Engineer: What surface of the target does this binder cover?

Analyst: It covers a patch of uridylate kinase from Dikarya where strands meet helices, with hydrophobic side chains bordered by charged loops.

Engineer: The target sequence is: MSIDSKPVPKDISVIFVLGGPGVGKGTQCARMVKDYGFVHLSAGDLLRAEQNRKGSEFGELIKKYIAEGLIVPQEITIQLLKNAILEHYYTKETSKQSKKFLVDGFPRKMDQAITFEKEITPSKVVLFFDCSEDIMLTRLMERAKTSGREDDNIESIKKRFKTFVETSMPVVEYFEKMDKVVKIDCAKSVDEVYEEVKAALKNYE

The starting nanobody is: QLQLVESGGGLVQAGGSMRLSCAASRNIIDYSMGWHRQAPGKQRELVAKIVAGFTQYADSVKGRFTISRDNTKNTVYLQMNSLKVEDTAVYYCAAVELGSTERYWGQGTQVTVSS

Structure prediction before any mutation:
């Protein structure tokens, strides 16, 4: 029996985790999982895993798109997220925390946001790791000095930031109109950012 | 059509505390709930909001104000500690239903902080 034929459960909570490149949202998500029991789903990790999975109906398509530098079609990414949610919900240990999902690195475009909420579930909240371009560039330039490939890193970083502003910020603005966005100021150390995350969750029930 | 009714406002000395309540006419579990305020001659500003158990506060009130909700009573609270004269404003309860952009407002309750 295919797990993807089961109904989408109605008692789950989805939290979108958004932020520009270099804000460290993956580190924050990992800490949230450890301390609060959220289930962390990274869209990027799911795509890489599916690319390499034997018997994948999407694997060759994903491999082709990634090799050509193309954005994987939303239908594939949403299906992978749905499959991961269903697998966790129907086959994993069931706890209250295990019904709460952090969806990291998705949605990155408006069509993804609209389709996911229609076909799977409306997000409960959007956690937005907010950091100015200047601060992000400064941090990434300092990291690039230790990597030894400063101009490759700088050009790639600026391109990713441009893409984030052009395609992902409209998604944040869309959810802000719905009053779903909770902003976390990332212009501080990783530990200080996590203190803001914990403060945001202090009255969580 | 959700109705919101604020209570708990009034006059308080600087350094004092006050708790505002916002009673909703129906279940609020699927709403973003928040408090906004408007001081004389100023635009209305967000003070605090709570969405799916996550909170956000204006910088001017962090560490002093706490938003909370009791879904069984359809009520949202704003606990205000260490009050300052600049906290003087009309405080409004606000709500947005999941999937909507329509914001519902209460009538407001006056908070006056005297020096």
């Amino acid at each position: 029996m295919s797990i993807d034929s089961k109904p989408v459960p109605k008692d789950i909570s989805v939290i979108f985790v958004l932020g520009g490149p270099g804000v460290g949202k993956g580190t924050q998500c990992a800490r949230m999982v450890k301390d609060y029991g959220f289930v962390h789903l990274s869209a990027g990790d799911l795509l890489r895993a599916e690319q390499n999975r034997k018997g994948s109906e999407f694997g060759e398509l994903i491999k082709k798109y990634i090799a050509e530098g193309l954005i994987v079609p939303q239908e594939i990414t949403i299906q992978l997220l749905k499959n991961a949610i269903l697998e966790h919900y129907y086959t994993k240990e069931t706890s209250k925390q295990s019904k709460k999902f952090l969806v990291d690195g998705f949605p990155r475009k408006m069509d993804q946001a609209i389709t996911f909420e229609k076909e799977i579930t409306p997000s409960k909240v959007v956690l937005f790791f907010d950091c100015s371009e200047d601060i992000m560039l400064t941090r990434l330039m300092e990291r690039a000095k230790t990597s030894g490939r400063e101009d490759d890193n700088i050009e790639s970083i600026k391109k990713r930031f441009k893409t984030f502003v052009e395609t992902s910020m409209p998604v944040v603005e869309y959810f802000e109109k719905m009053d779903k966005v909770v902003k976390i100021d990332c212009a501080k150390s990783v530990d200080e950012v996590y203190e803001e995350v914990k403060a945001a969750l202090k009255n969580y029930e | 059509q959700l109705q919101l009714v604020e209570s708990g406002g009034g006059l308080v000395q600087a350094g004092g505390s006050m708790r505002l309540s916002c009673a909703a006419s129906r279940n609020i579990i699927d709403y973003s709930m928040g408090w906004h305020r408007q001081a004389p001659g100023k635009q209305r500003e967000l003070v605090a909001k709570i969405v799916a158990g996550f909170t956000q506060y204006a910088d001017s009130v962090k560490g002093r104000f706490t938003i909370s909700r009791d879904n069984t009573k359809n009520t949202v609270y704003l606990q205000m500690n260490s009050l300052k004269v600049e906290d003087t404003a009309v405080y409004y309860c606000a709500a947005v239903e999941l999937g909507s952009t329509e914001r519902y407002w209460g009538q407001g309750t006056q908070v006056t902080v005297s020096s």

How should I read the comparisons?

Analyst: Every structure, gain, loss and unchanged result here is computed, not measured. Each design is compared with the parent sequence, the best so far. Numbering runs sequentially along each chain, without an antibody scheme.

Engineer: What happens with K49Q and G53L?

Analyst: In the binder's CDR2, Lys49 forms a salt bridge with target Asp179 and a hydrogen bond to the Val181 backbone, while Gly53 grazes target Ala200, Asn203 and Tyr204. The pair is a predicted loss, with no reliable placement on the target. Lost polar contacts or crowding by leucine could be responsible.

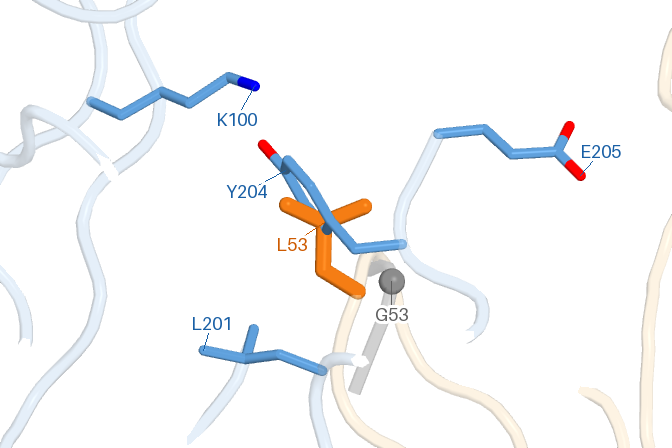
G53L near target Lys100, Leu201 and Tyr204, with the old side chain gray, the new one orange and target residues blue. Dashes in these pictures mark polar contacts in a single prediction; the text counts only contacts that most of the models share.

Engineer: And V96H, in CDR3?

Analyst: Binder Val96 rests against target Asp179. This design is less likely to bind, by the model. Its position is uncertain, but histidine's larger ring may not fit where valine does.

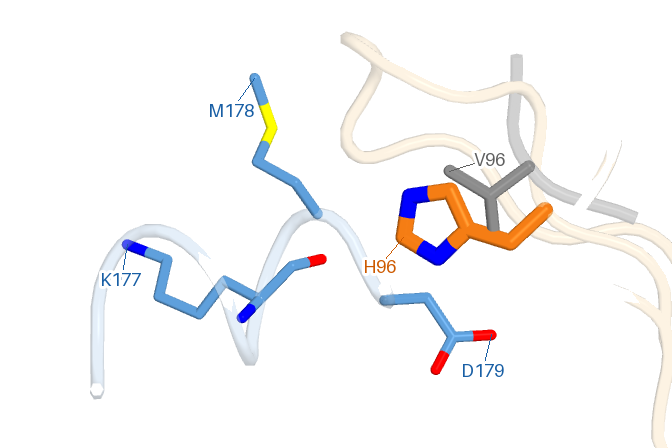
V96H beside target Lys177, Met178 and Asp179.

Engineer: What does F54V do?

Analyst: Phe54, in the binder's CDR2, lies on the target's hydrophobic Ile15, Val125, Leu127, Val182, Ala200 and Leu201. Predicted binding is about the same, so the parent sequence stays. Valine gives up Ile15 and Leu127 but reaches target Tyr204, and binder Ser32 loses its hydrogen bond to the target's Asp179 backbone. An aromatic ring seems dispensable here.

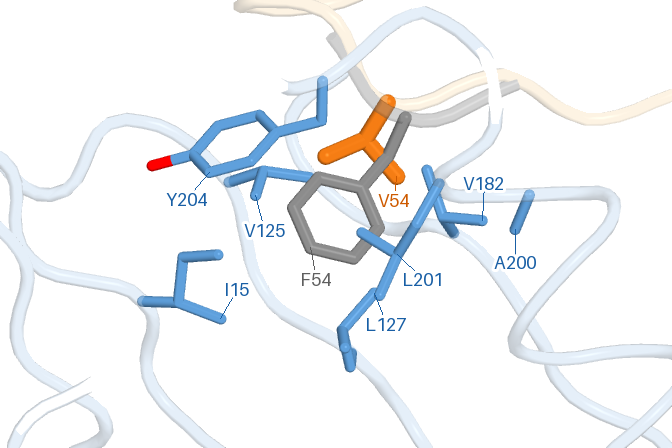
F54V among target Val125, Val182, Leu201 and Tyr204.

Engineer: How about F54I with Q56D?

Analyst: Binder Phe54 occupies that hydrophobic patch, while nearby Gln56 touches target Val182 and hydrogen-bonds to the Lys183 backbone. The design is expected to be a weaker binder and has no dependable pose. Aspartate is shorter and cannot donate a hydrogen bond as glutamine can, though isoleucine's shape could also matter.

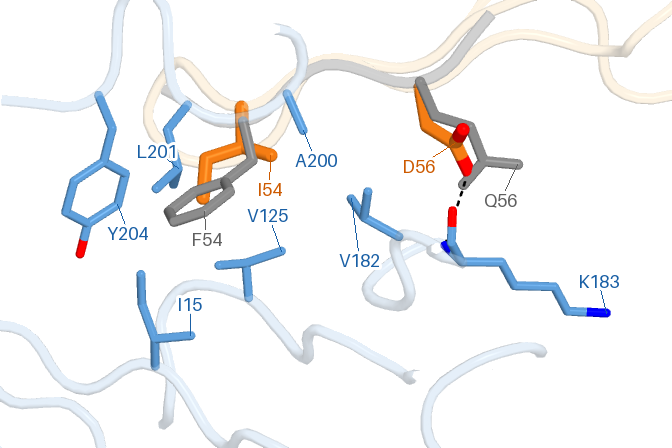
F54I and Q56D with target Val125, Val182 and Lys183.

Engineer: What about K49I?

Analyst: This removes the binder lysine that engages target Asp179 and Val181. Predicted binding is essentially unchanged, and the edit is not kept. Isoleucine leans on Asp179, which gains a hydrogen bond from binder His36. Other contacts shift, including loss of the salt bridge from binder Lys62 to target Glu196. The charge at position 49 appears replaceable, perhaps because other contacts compensate.

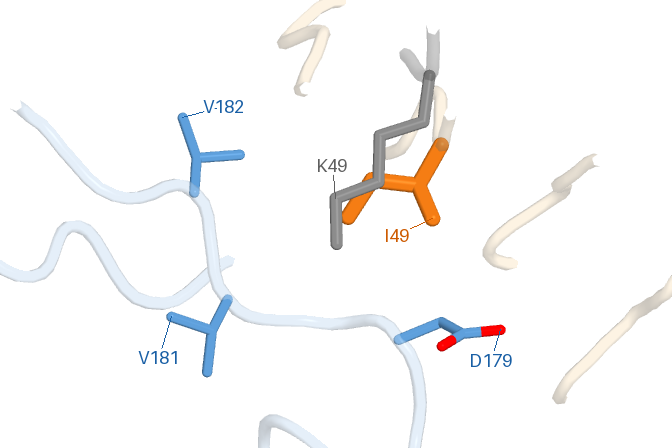
K49I facing target Asp179, Val181 and Val182.

Engineer: And G53D?

Analyst: Binder Gly53 only skims target Ala200, Asn203 and Tyr204. This edit is a predicted gain and enters the parent sequence. Aspartate makes a salt bridge with target Lys100 and lies against Tyr204, so it probably helps by reaching a complementary charge that glycine cannot.

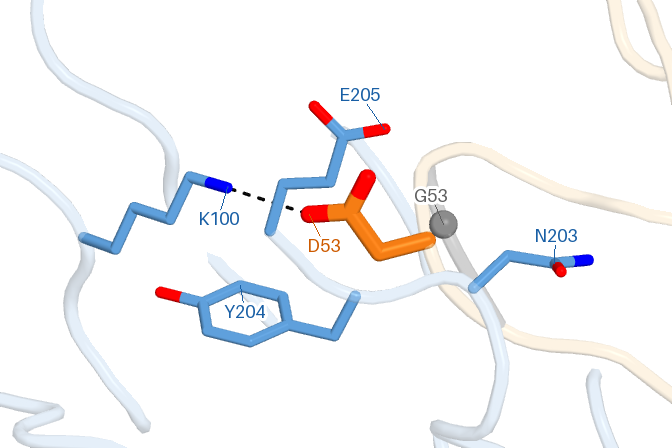
G53D near target Lys100, Asn203 and Tyr204.

Engineer: What comes of V51E with T55L?

Analyst: In CDR2, binder Val51 sits against target Val125, Lys180 and Val182, while Thr55 hydrogen-bonds to the target backbone at Ala199 and Ala200. The predicted loss is large, and no convincing complex emerges. Glutamate may bury a charge among hydrophobic groups, and leucine lacks threonine's hydroxyl; their effects cannot be separated.

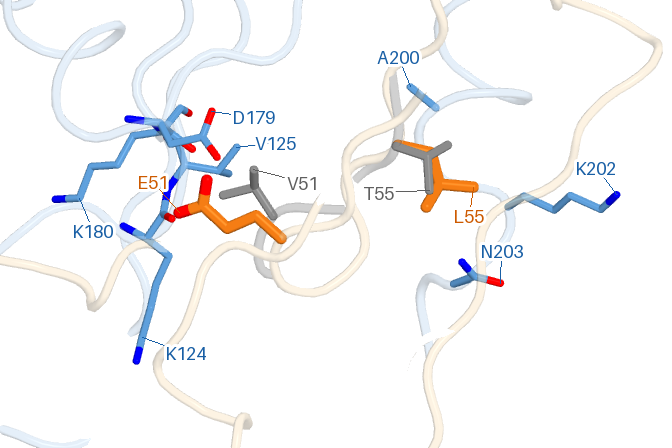
V51E and T55L with target Val125, Lys180 and Ala200.

Engineer: Suppose K49Q comes with D53G?

Analyst: Binder Lys49 pairs with target Asp179, and binder Asp53 with target Lys100. The design is a much poorer predicted binder, without a settled pose. Both salt-bridging side chains are gone. Reversing G53D probably explains part of the loss, and glutamine may add to it, although the tolerated K49I argues against charge alone as the reason at position 49.

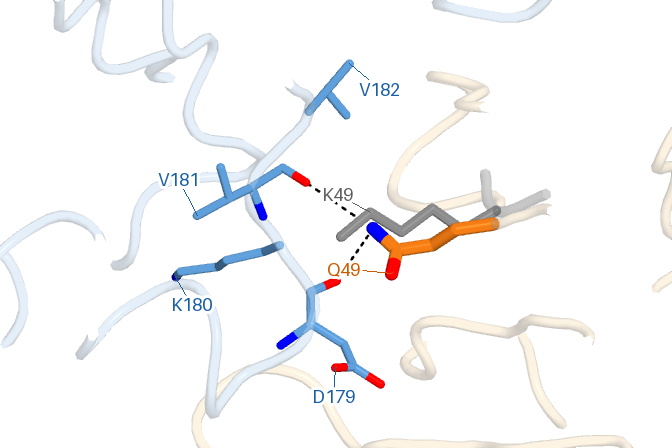
K49Q beside target Asp179, Lys180 and Val181.

Engineer: What does S100G do?

Analyst: The binder's Ser100, in CDR3, just brushes target Met178. By the model, this design is far less likely to bind, and its placement is unresolved. So faint a contact does not explain that; glycine may make the loop too flexible.

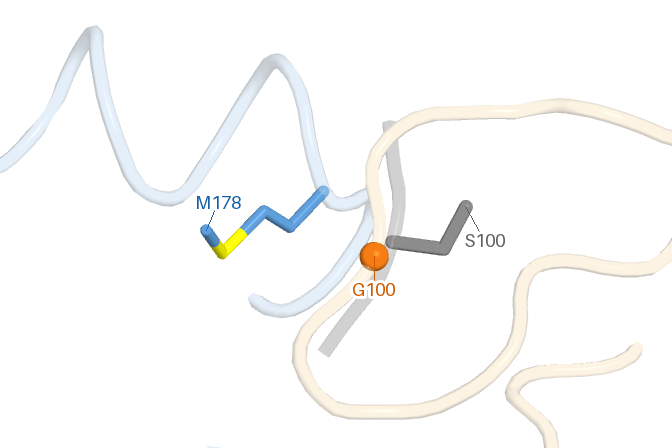
S100G near target Met178.

Engineer: How do F54V and L98H fare together?

Analyst: Binder Phe54 covers the hydrophobic patch, here including target Met32, and Leu98 in CDR3 contacts target Lys180. The result is a large predicted gain, and both edits carry forward.

Binder Val54 meets target Val125, Val182, Ala200, Leu201 and Tyr204, while His98 has no persistent partner. Binder Asp53 leaves Tyr204, and binder Ser32 and Thr55 each lose a hydrogen bond. These contacts do not explain the gain. F54V alone is neutral in the starting sequence, but neither edit is isolated alongside Asp53, so the credit goes to the pair.

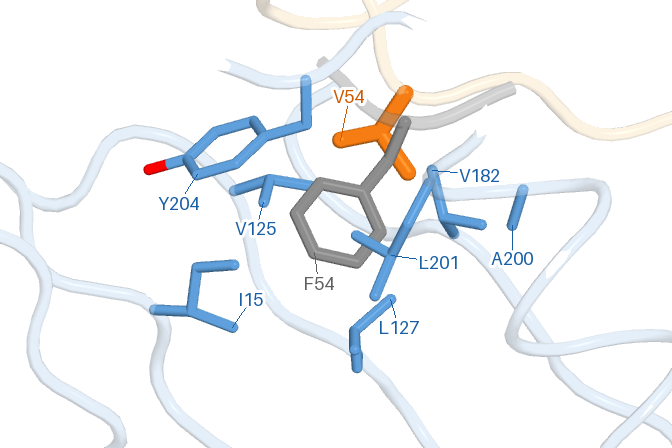
F54V against target Val125, Val182, Ala200 and Tyr204.

Engineer: And S100E?

Analyst: Binder Ser100 now lightly touches target Lys177 and Met178. The design is expected to be a weaker binder. Glutamate makes the same marginal contacts, with no salt bridge to Lys177. Since glycine also fares poorly, serine may be supporting the loop's own shape.

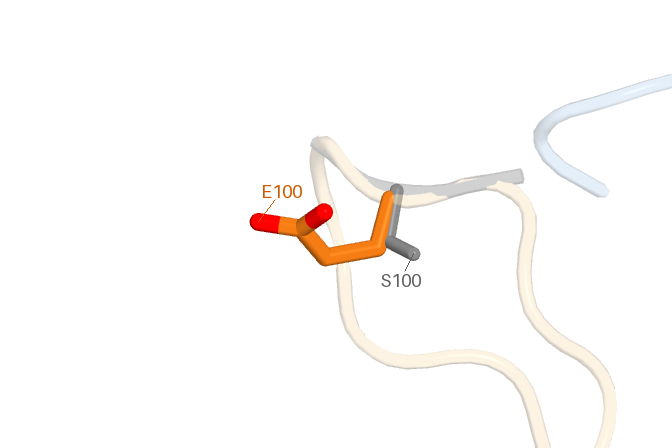
S100E, with no target residue near enough to be drawn.

Engineer: What about V54L with V96H?

Analyst: Binder Val54 sits in the hydrophobic patch, and Val96 against target Met178 and Asp179. This is a much poorer predicted binder, with no trustworthy pose. V96H is unfavorable alone in the starting sequence, making it a plausible contributor; leucine's share is unknown.

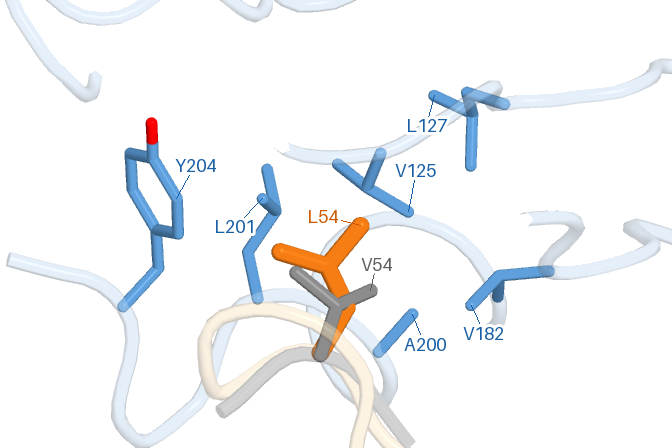
V54L among target Val125, Leu127, Val182 and Leu201.

Engineer: And V54L with V51D?

Analyst: Both binder valines touch target Val125 and Val182, with Val51 also reaching Lys180. The design is far less likely to bind, by the model, and cannot be placed reliably. Aspartate may be costly to strip of water on this surface, but leucine could also fit badly.

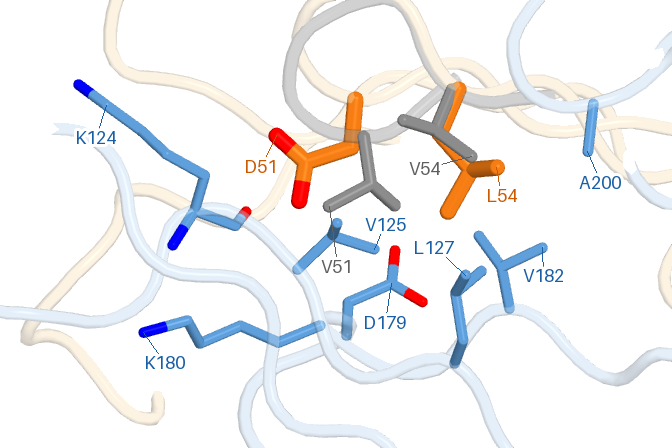
V54L and V51D near target Val125, Lys180 and Val182.

Engineer: What happens with I29E and G99A?

Analyst: Binder Ile29, in CDR1, has no lasting target contact, and Gly99, in CDR3, grazes target Met178. This design is a better predicted binder and becomes the parent sequence. Neither new residue holds a contact, but binder Ser32 gains a hydrogen bond to the Met178 backbone, Thr101 settles against Met178, and His98 meets target Lys180. Binder Val51 loses target Val182. Alanine may steady CDR3, though glutamate could contribute too.

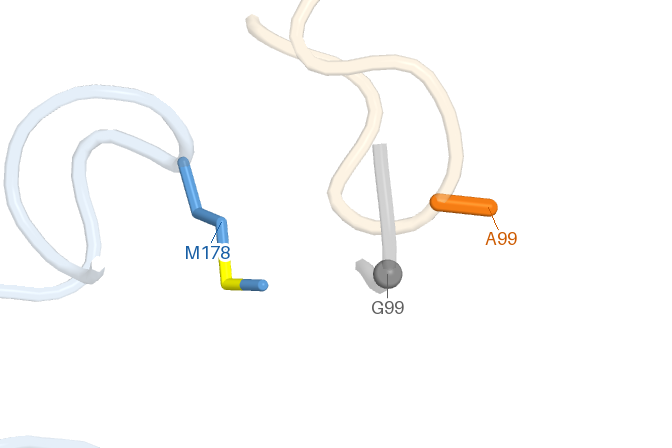
G99A beside target Met178.

Engineer: What does V51L do?

Analyst: Binder Val51 rests on target Val125 and Lys180. The edit brings a large predicted loss. Leucine touches the same residues, but binder Ala52 loses target Lys124, His98 loses Lys180, and Ser32 trades its bond to Met178 for one to Asp179. The longer side chain may displace its neighbors, suggesting that shape matters here as well as hydrophobicity.

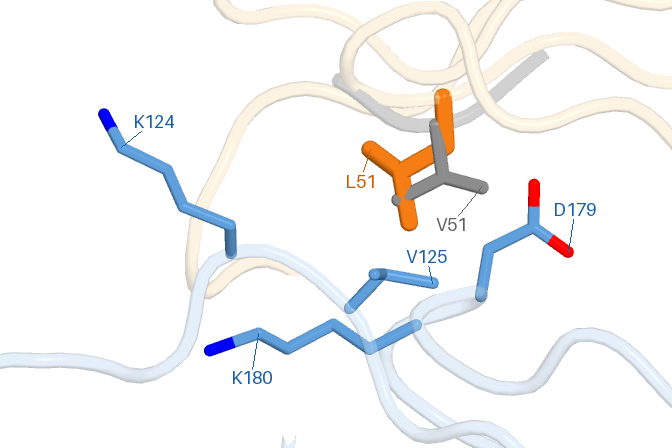
V51L with target Lys124, Val125 and Lys180.

Engineer: Which design comes out best overall?

Analyst: The one carrying I29E, G53D, F54V, L98H and G99A, which is expected to be a far stronger binder than the start and has a confidently modelled interface.

Its sequence is: QLQLVESGGGLVQAGGSMRLSCAASRNIEDYSMGWHRQAPGKQRELVAKIVADVTQYADSVKGRFTISRDNTKNTVYLQMNSLKVEDTAVYYCAAVEHASTERYWGQGTQVTVSS

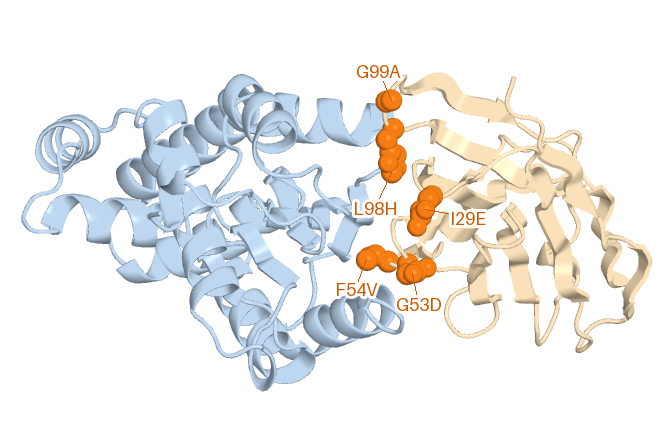
The whole final complex, with the target pale blue, the binder pale orange and side chains that differ from the start as orange spheres.

Engineer: So what does this target want from a binder?

Analyst: The predictions favor compact hydrophobic side chains in CDR2: Val51 against target Val125 and Lys180, and Val54 in the patch around target Val182 and Leu201, where phenylalanine also fits. Binder Thr55 and Gln56 add hydrogen bonds to the target backbone.

Around target Asp179, they favor polar partners, here binder Ser32, Lys49 and Arg103, although isoleucine is tolerated at 49. Aspartate is preferred to glycine at binder position 53, even though its salt bridge is not among the final contacts. In CDR3, Val96, His98 and Thr101 cover the target from Lys177 to Lys180, and Ser100 is worth keeping despite its minimal contact.

They disfavor leucine at binder position 51, histidine at 96, and glycine or glutamate at 100. Acidic residues at 51 or 56, glutamine at 49, isoleucine at 54 and leucine at 53, 54 or 55 also warrant caution, though that evidence comes only from paired edits.